# Edits to a nanobody designed against riboflavin kinase

The target was a riboflavin kinase sequence, possibly a single domain, from a bacterium of the candidate phyla. The site comprised a short helix, neighboring loops and one face of a helix near the C-terminus.

Target: MLYNISGKVIKGDGYGRKIGFPTVNLARDFSKEKEFPPDGVYAGTALLDSVEYRAGIVIGPLDKVEAHLIGYAGDAYGKEVTLQIKKFIRDYKKFNTEQELIIQIKKDMELC

Starting nanobody (VHH): EVQLVESGGGLVQAGGSLRLSCVASGITLSDFVVAWYRQPPGNERDWVATINIYGPYYADSVKGRFTVSRDNAKNTLYLQMNSLEPEDTATYYCWDILRNIWGQGTLVTVSS

Structure prediction before any mutation:
Amino acid sequence: MLYNISGKVIKGDGYGRKIGFPTVNLARDFSKEKEFPPDGVYAGTALLDSVEYRAGIVIGPLDKVEAHLIGYAGDAYGKEVTLQIKKFIRDYKKFNTEQELIIQIKKDMELC
Amino acid sequence: EVQLVESGGGLVQAGGSLRLSCVASGITLSDFVVAWYRQPPGNERDWVATINIYGPYYADSVKGRFTVSRDNAKNTLYLQMNSLEPEDTATYYCWDILRNIWGQGTLVTVSS
């Protein structure tokens, strides 16, 4: 386990659901974090409502913390989630098309 | 040649049900993220539902009333629409997101 991040799920833009990879978005509390992961895509787990899910985790610009919880289809808004970041997959990058993004997400999920 | 063909649209009374089909040829749906969108008269296309290997996802406006499913043996995506309302009136399209291929659409008219 490389890092441990906890926070409440905040409202996102809902884009992930439209492309089939919904994410939980976490409020980031800098005052409790001595070391924060560099920007990147990671594999790990998420604890939500006492259930552990495998997760793909994105640490991105503007303090973005997002996770796709594999097998979770509920609404987590306002709930507490704990992420255990276990493995670095790749650097964060922007994509020009939805197709490029989806291709990369499929590859990332194979490593989770 | 890759095609998506929607069918099953028509005129239905408010409170009624319809089942739309999207049949794919030239591709296998099991490899892709596929979505339903709709375009109300005089408006932009709105997201309805998306399905991939992790499960279906729905727009809030249709959640609990619409169900997306797939039959891999028939290479077909379905949209079961229940408790239809006049605001569900639209042309419904399926979209293979990864290949960026849209069907021709099927018109659903819900009368009050």

Residues were numbered sequentially along each chain, not by an antibody scheme. Initially, the binder's CDR2 and nearby framework met the target around Arg17 to Pro22 and Ile70, while CDR3 lay against target Gln99, Ile102 and Ile103.

All structures and outcomes here came from computation, and no affinity was measured. Each round edited the baseline, the best design so far, and was compared with it.

## Round 1: Tyr58 to Glu and Trp95 to Arg

Binder Tyr58, in CDR2, hydrogen-bonded through its backbone to target Arg17, while Trp95, in CDR3, grazed target Glu98 and Gln99. The edits were expected to hurt greatly, and no reliable pose emerged. Replacing aromatic rings with charges may have disturbed the binder's own packing, but neither edit was isolated.

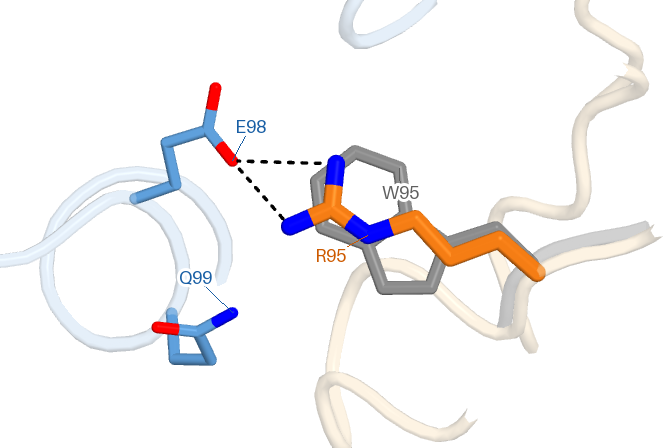
Trp95 to Arg beside target Glu98 and Gln99, with the old side chain in gray, the new one in orange and target residues in blue. Each close-up shows one of several predicted models, with close polar atoms joined by dashes; the text counts only contacts that most of the models share.

## Round 2: Tyr54 to Arg and Ile97 to Phe

In CDR2, Tyr54 rested on target Phe21, Ile70 and Met109. In CDR3, Ile97 touched target Ile102 and made a backbone hydrogen bond to Gln99. This pair was expected to hurt severely, and the binder could not be placed with confidence. Arginine may have suited the nonpolar patch poorly, though phenylalanine could also have contributed.

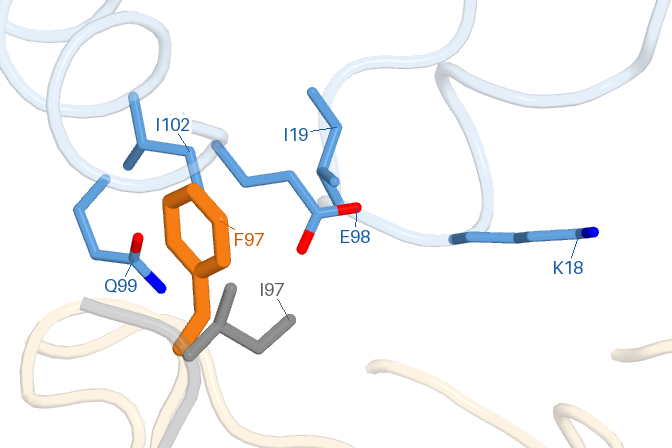
Ile97 to Phe, laid onto the baseline pose, near target Lys18, Ile19 and Ile102.

## Round 3: Ile97 to Gln and Asn100 to Ser

Both edits fell in CDR3, where Ile97 met target Ile102 and Gln99, and Asn100 also lay against Gln99. Together they were expected to hurt, and the pose was uncertain. One possible cause was polar glutamine taking over a hydrophobic contact.

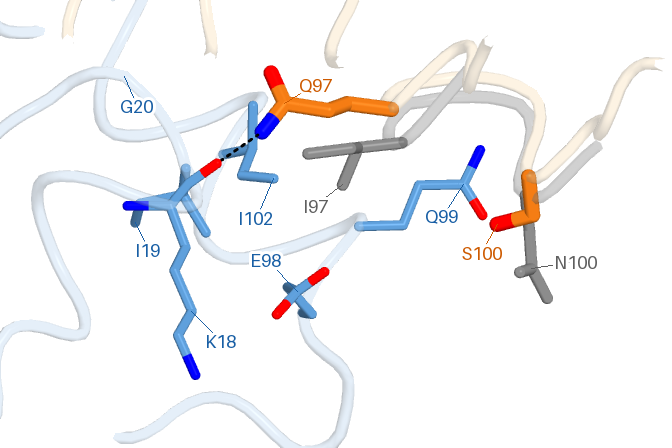
Ile97 to Gln and Asn100 to Ser near target Ile19, Gln99 and Ile102.

## Round 4: Tyr57 to Ser and Trp95 to Arg

The ring of CDR2 Tyr57 covered target Arg17, Gly20 and Pro22, whereas Trp95 only brushed target Glu98 and Gln99. The variant was expected to hurt binding badly and gave no dependable pose. Serine was probably too small to replace the ring, but Arg95, shared with round 1, was equally suspect.

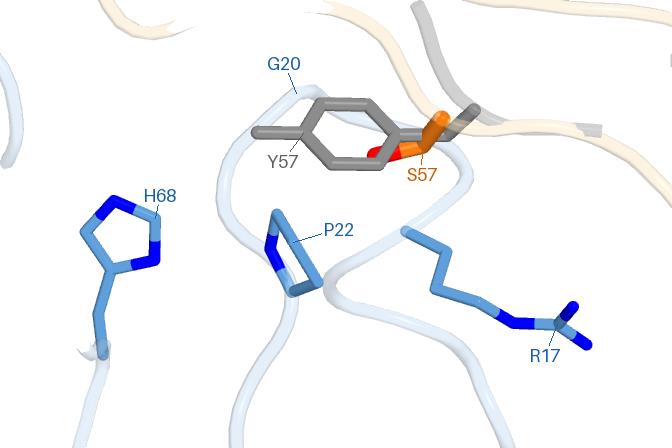
Tyr57 to Ser beside target Arg17, Gly20 and Pro22.

## Round 5: Gly55 to Val and Tyr57 to Phe

Gly55, in CDR2, had no lasting target contact, and Tyr57 lay over target Arg17, Gly20 and Pro22. These edits were expected to help, and both entered the baseline.

Val55 reached target Gly71 and Ala73, while Phe57 kept the tyrosine's contacts and added Ala73. Binder Phe32, in CDR1, settled against target Phe21, Ile102 and Ile105, although binder Asn52 stopped packing on Gly20 and Tyr54 left Phe21. Broader nonpolar coverage plausibly explained the gain.

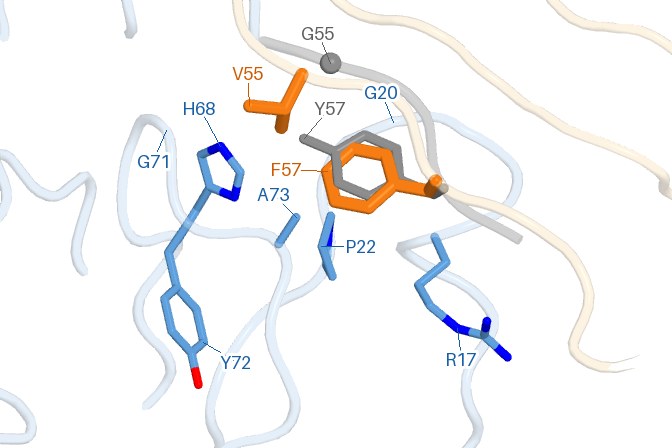
Gly55 to Val and Tyr57 to Phe near target Arg17, Pro22, Gly71 and Ala73.

## Round 6: Tyr54 to Lys

Binder Tyr54 now lay against target Ile70 and Gly71 and hydrogen-bonded to the target's Arg54. Lysine was expected to hurt. It made no persistent contact, and binder Phe32 lost its packing, although Asn52 returned to target Gly20. A flexible cation was probably a poor substitute for a ring between a hydrophobic residue and an arginine.

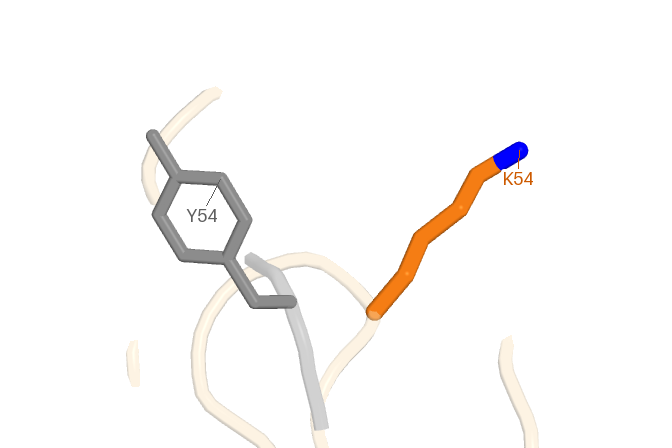
Tyr54 to Lys, with the old binder laid onto the new pose and no target residue close enough to draw.

## Round 7: Phe57 to Pro and Leu98 to Tyr

Phe57 contacted target Arg17, Gly20, Pro22 and Ala73, and CDR3 Leu98 sat on target Ile103. The combination was expected to hurt considerably, with no trustworthy pose. Proline may have distorted CDR2 while removing its ring, or tyrosine may have crowded the target helix.

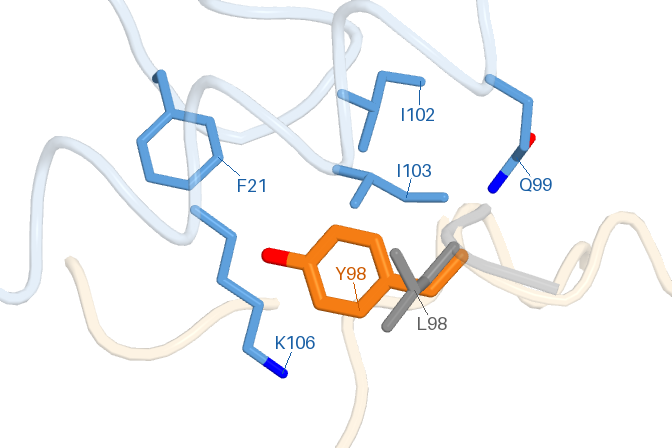
Leu98 to Tyr near target Gln99, Ile102, Ile103 and Lys106.

## Round 8: Phe57 to Leu and Asn100 to Lys

Phe57 spanned target Arg17, Gly20, Pro22 and Ala73, while Asn100 touched target Gln99. Here the edits were expected to hurt substantially, and the complex was not confidently modelled. Leucine kept hydrophobicity but lacked a flat face, which may have mattered, as may the new charge at position 100.

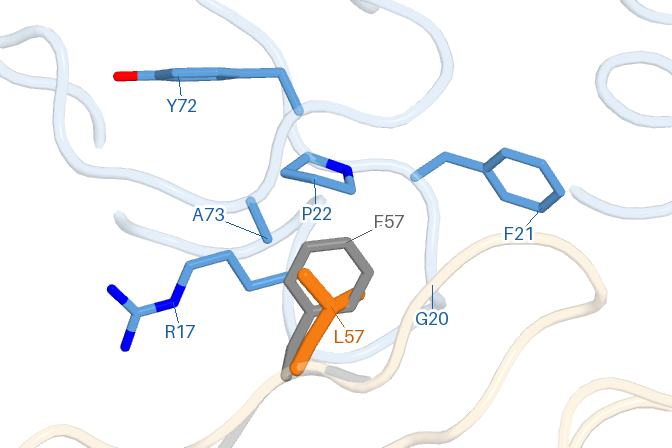
Phe57 to Leu near target Arg17, Gly20, Pro22 and Ala73.

## Round 9: Thr28 to Ile and Val55 to Gly

Thr28, in CDR1, made no steady contact, whereas Val55 touched target Gly71 and Ala73. The pair was expected to hurt. Neither new residue engaged the target, and the other shifts of round 5 reversed: binder Phe32 disengaged, Asn52 regained target Gly20 and Tyr54 regained Phe21. This suggested that Val55 supported the newer arrangement, although an effect of Ile28 was not excluded.

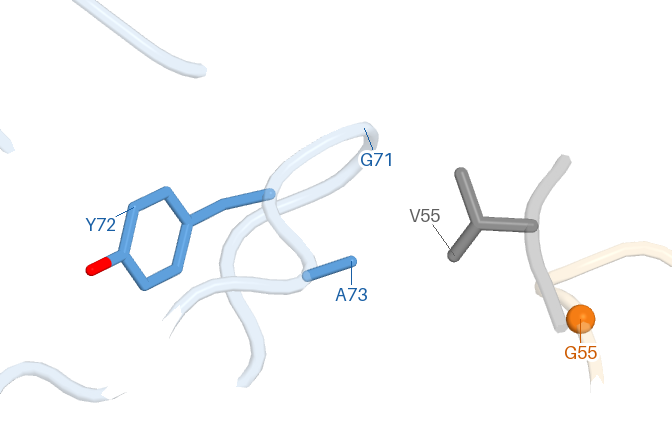
Val55 to Gly beside target Gly71, Tyr72 and Ala73.

## Round 10: Ile53 to Pro and Asn100 to Ser

Ile53, in CDR2, had no stable target contact, and Asn100 leaned on target Gln99. The two edits were expected to help and were carried forward.

Pro53 only skimmed target Phe21, and Ser100 only skimmed Gln99. Binder Asn52 regained packing on target Gly20 and Ile97 reached Ile19, but Phe32 lost Ile105 and binder Lys63 came near the like-charged target Arg17. These mixed changes did not clearly explain the gain, though proline may have stiffened CDR2 in a useful shape.

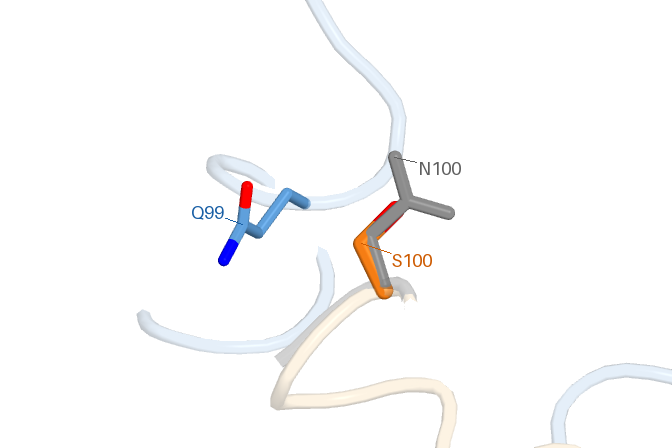
Asn100 to Ser beside target Gln99.

## Round 11: Ile97 to Tyr

Binder Ile97 lay against target Ile19 and Ile102. Tyrosine alone was expected to help, and it joined the baseline.

Tyr97 kept those contacts, extended to target Lys18 and Glu98, and hydrogen-bonded to the Lys18 backbone. Binder Phe32 recovered target Ile105, Val33 met Ile102, and Lys63 no longer sat near Arg17. The large ring apparently bridged the two helices, with its hydroxyl supplying a polar anchor.

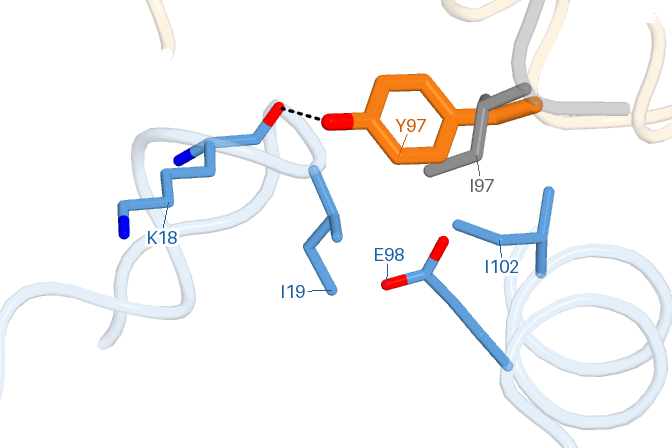
Ile97 to Tyr among target Lys18, Ile19, Glu98 and Ile102.

## Round 12: Trp95 to Tyr

Binder Trp95 made only glancing contact with target Glu98. Tyrosine was expected to make little difference, and the baseline stood. Tyr95 touched Glu98 just as lightly, while binder Asn52 picked up target Phe21. This peripheral position seemed to accept either ring.

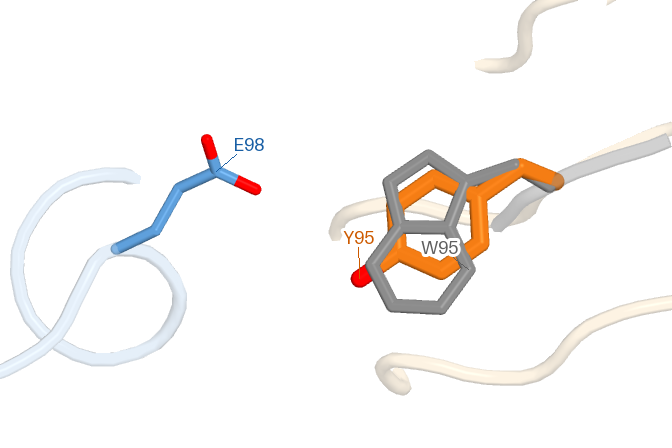
Trp95 to Tyr beside target Glu98.

## Round 13: Phe57 to Gly and Ser100 to Asn

Phe57 covered target Arg17, Gly20, Pro22 and Ala73, and Ser100 grazed target Gln99. The edits were expected to hurt greatly, leaving the pose unresolved. Since earlier baselines had accommodated Asn100, losing the ring was the likelier cause.

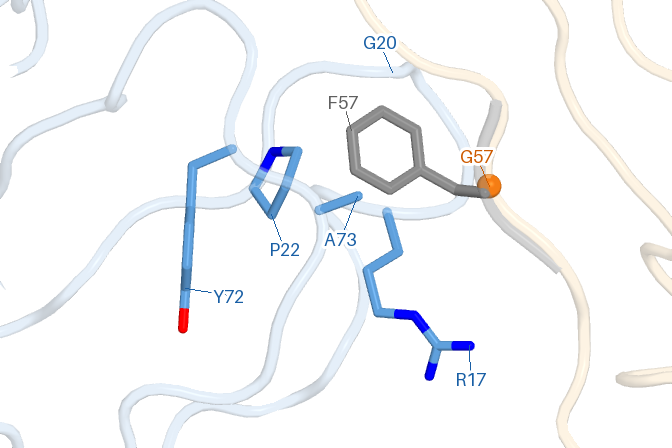
Phe57 to Gly, laid onto the baseline pose, near target Arg17, Gly20, Pro22 and Ala73.

## Round 14: Phe57 to Tyr

This edit added a hydroxyl to the ring resting on target Arg17, Gly20, Pro22 and Ala73. It was expected neither to help nor to hurt, so Phe57 stayed. Tyr57 gave up Arg17, kept the other contacts and hydrogen-bonded to the backbone of target Tyr72. The exchange appeared roughly even, which also pointed toward Val55 as the source of the gain in round 5.

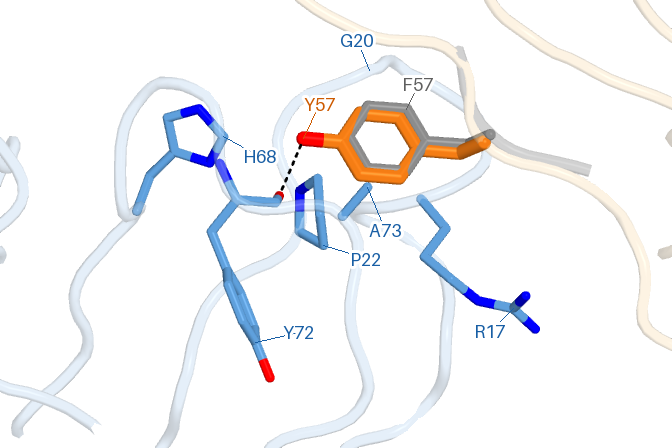
Phe57 to Tyr near target Arg17, Pro22, Tyr72 and Ala73.

## Round 15: Tyr54 to Leu and Phe57 to Met

Tyr54 touched target Ile70, and Phe57 lay across target Arg17, Gly20, Pro22 and Ala73. Replacing both was expected to hurt severely, and no convincing pose was found. Hydrophobicity alone seemed insufficient, although the effects of the two lost rings could not be separated.

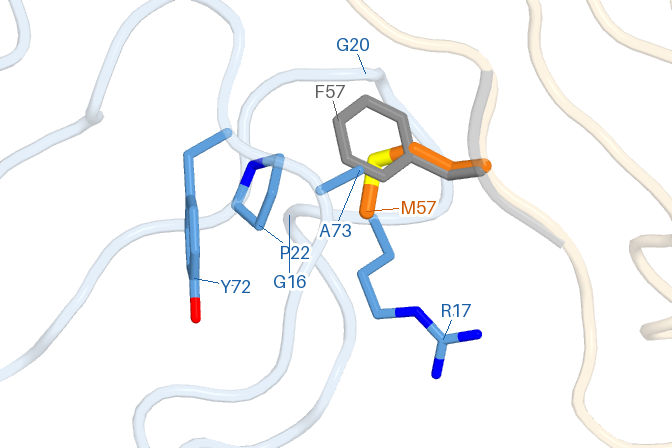
Phe57 to Met, laid onto the baseline pose, near target Arg17, Gly20, Pro22 and Ala73.

## Round 16: Phe57 to His and Ala59 to Val

Phe57 held its patch of target Arg17, Gly20, Pro22 and Ala73, while CDR2 Ala59 had no consistent contact. This variant's edits were expected to hurt badly, with the binder's placement in doubt. Histidine's smaller, more polar ring may have covered the patch poorly, or valine may have strained the binder.

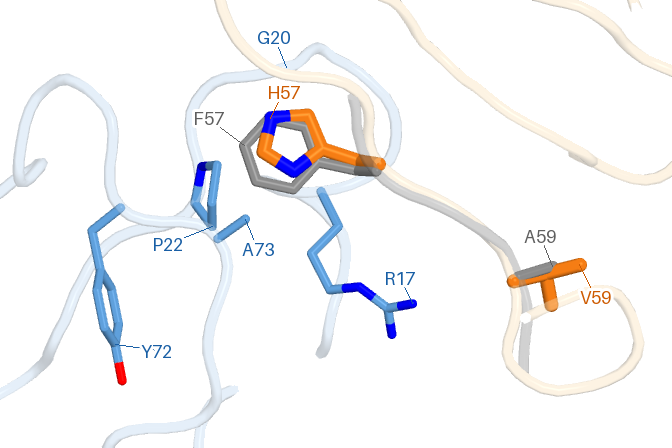
Phe57 to His and Ala59 to Val, laid onto the baseline pose, with target Arg17, Gly20, Pro22 and Ala73.

## Round 17: Tyr97 to His and Arg99 to Ile

Tyr97 contacted target Lys18, Ile19, Glu98 and Ile102 and bonded to the Lys18 backbone, while binder Arg99 brushed target Gln99. The pair was expected to hurt.

His97 retained the backbone bond and the isoleucine contacts, but lost packing on Lys18 and Glu98, hydrogen-bonding to Glu98 instead. Ile99 remained marginal, and binder Asp31 formed a salt bridge with target Lys106. The added polar contacts may not have repaid the smaller ring, though Ile99 could have contributed.

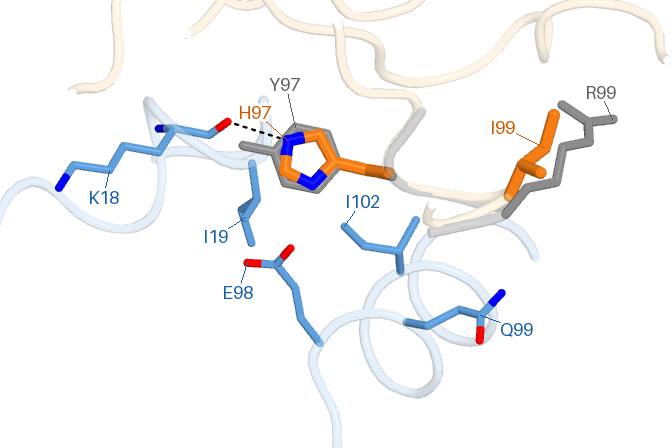
Tyr97 to His and Arg99 to Ile near target Lys18, Ile19, Glu98, Gln99 and Ile102.

## Round 18: Tyr97 to Asp

Tyr97 linked target Lys18 and Ile19 with Glu98 and Ile102. Aspartate was expected to hurt greatly and yielded no reliable pose. It probably fell short of spanning the gap while placing a negative charge beside the isoleucines and Glu98.

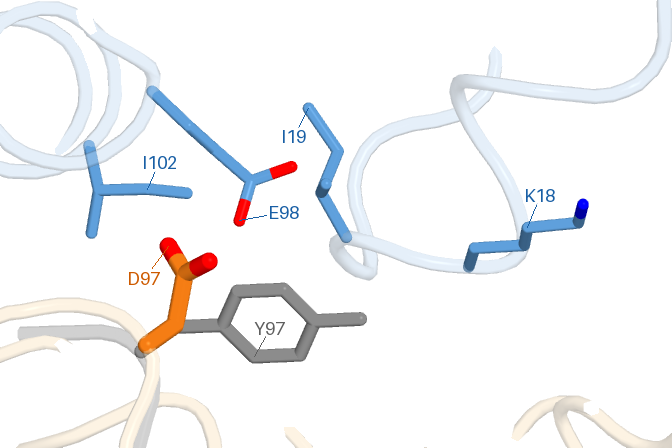
Tyr97 to Asp, laid onto the baseline pose, near target Lys18, Ile19, Glu98 and Ile102.

## The final design

The best design came from round 11 and carried Ile53 to Pro, Gly55 to Val, Tyr57 to Phe, Ile97 to Tyr and Asn100 to Ser. It was predicted to be far better than the start, with a confidently modelled interface.

Final nanobody: EVQLVESGGGLVQAGGSLRLSCVASGITLSDFVVAWYRQPPGNERDWVATINPYVPFYADSVKGRFTVSRDNAKNTLYLQMNSLEPEDTATYYCWDYLRSIWGQGTLVTVSS

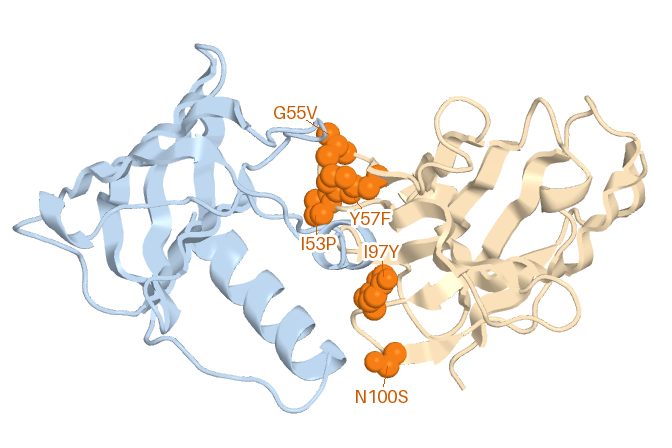
The final complex, with the target in pale blue, the binder in pale orange and side chains that differ from the start as orange spheres.

## What the predictions favored at this target

The predictions favored phenylalanine or tyrosine at binder position 57, over target Gly20, Pro22 and Ala73, and tyrosine at 97, bridging Ile19 and Ile102 while bonding to the Lys18 backbone. They also favored keeping Tyr54 against target Ile70 and a compact nonpolar valine at 55 against Gly71 and Ala73. Pro53 and Ser100 were favored as a pair, and position 95 accepted tryptophan or tyrosine.

Other binder residues carried the modelled interface, though most were never varied. Phe32, Val33 and Leu98 covered the hydrophobic surface around target Phe21, Ile102 and Ile103. Trp47, the Tyr58 backbone and an Asp60 salt bridge engaged target Arg17, while Thr50 and Asn52 hydrogen-bonded to the backbones of Lys18 and Gly20.

The clearest edits to avoid, each tested alone, were lysine at 54 and aspartate at 97. Other residues at 57, smaller polar residues at 97, glycine at 55 and arginine at 95 were also disfavored, but always alongside a second edit, so their individual costs remained uncertain.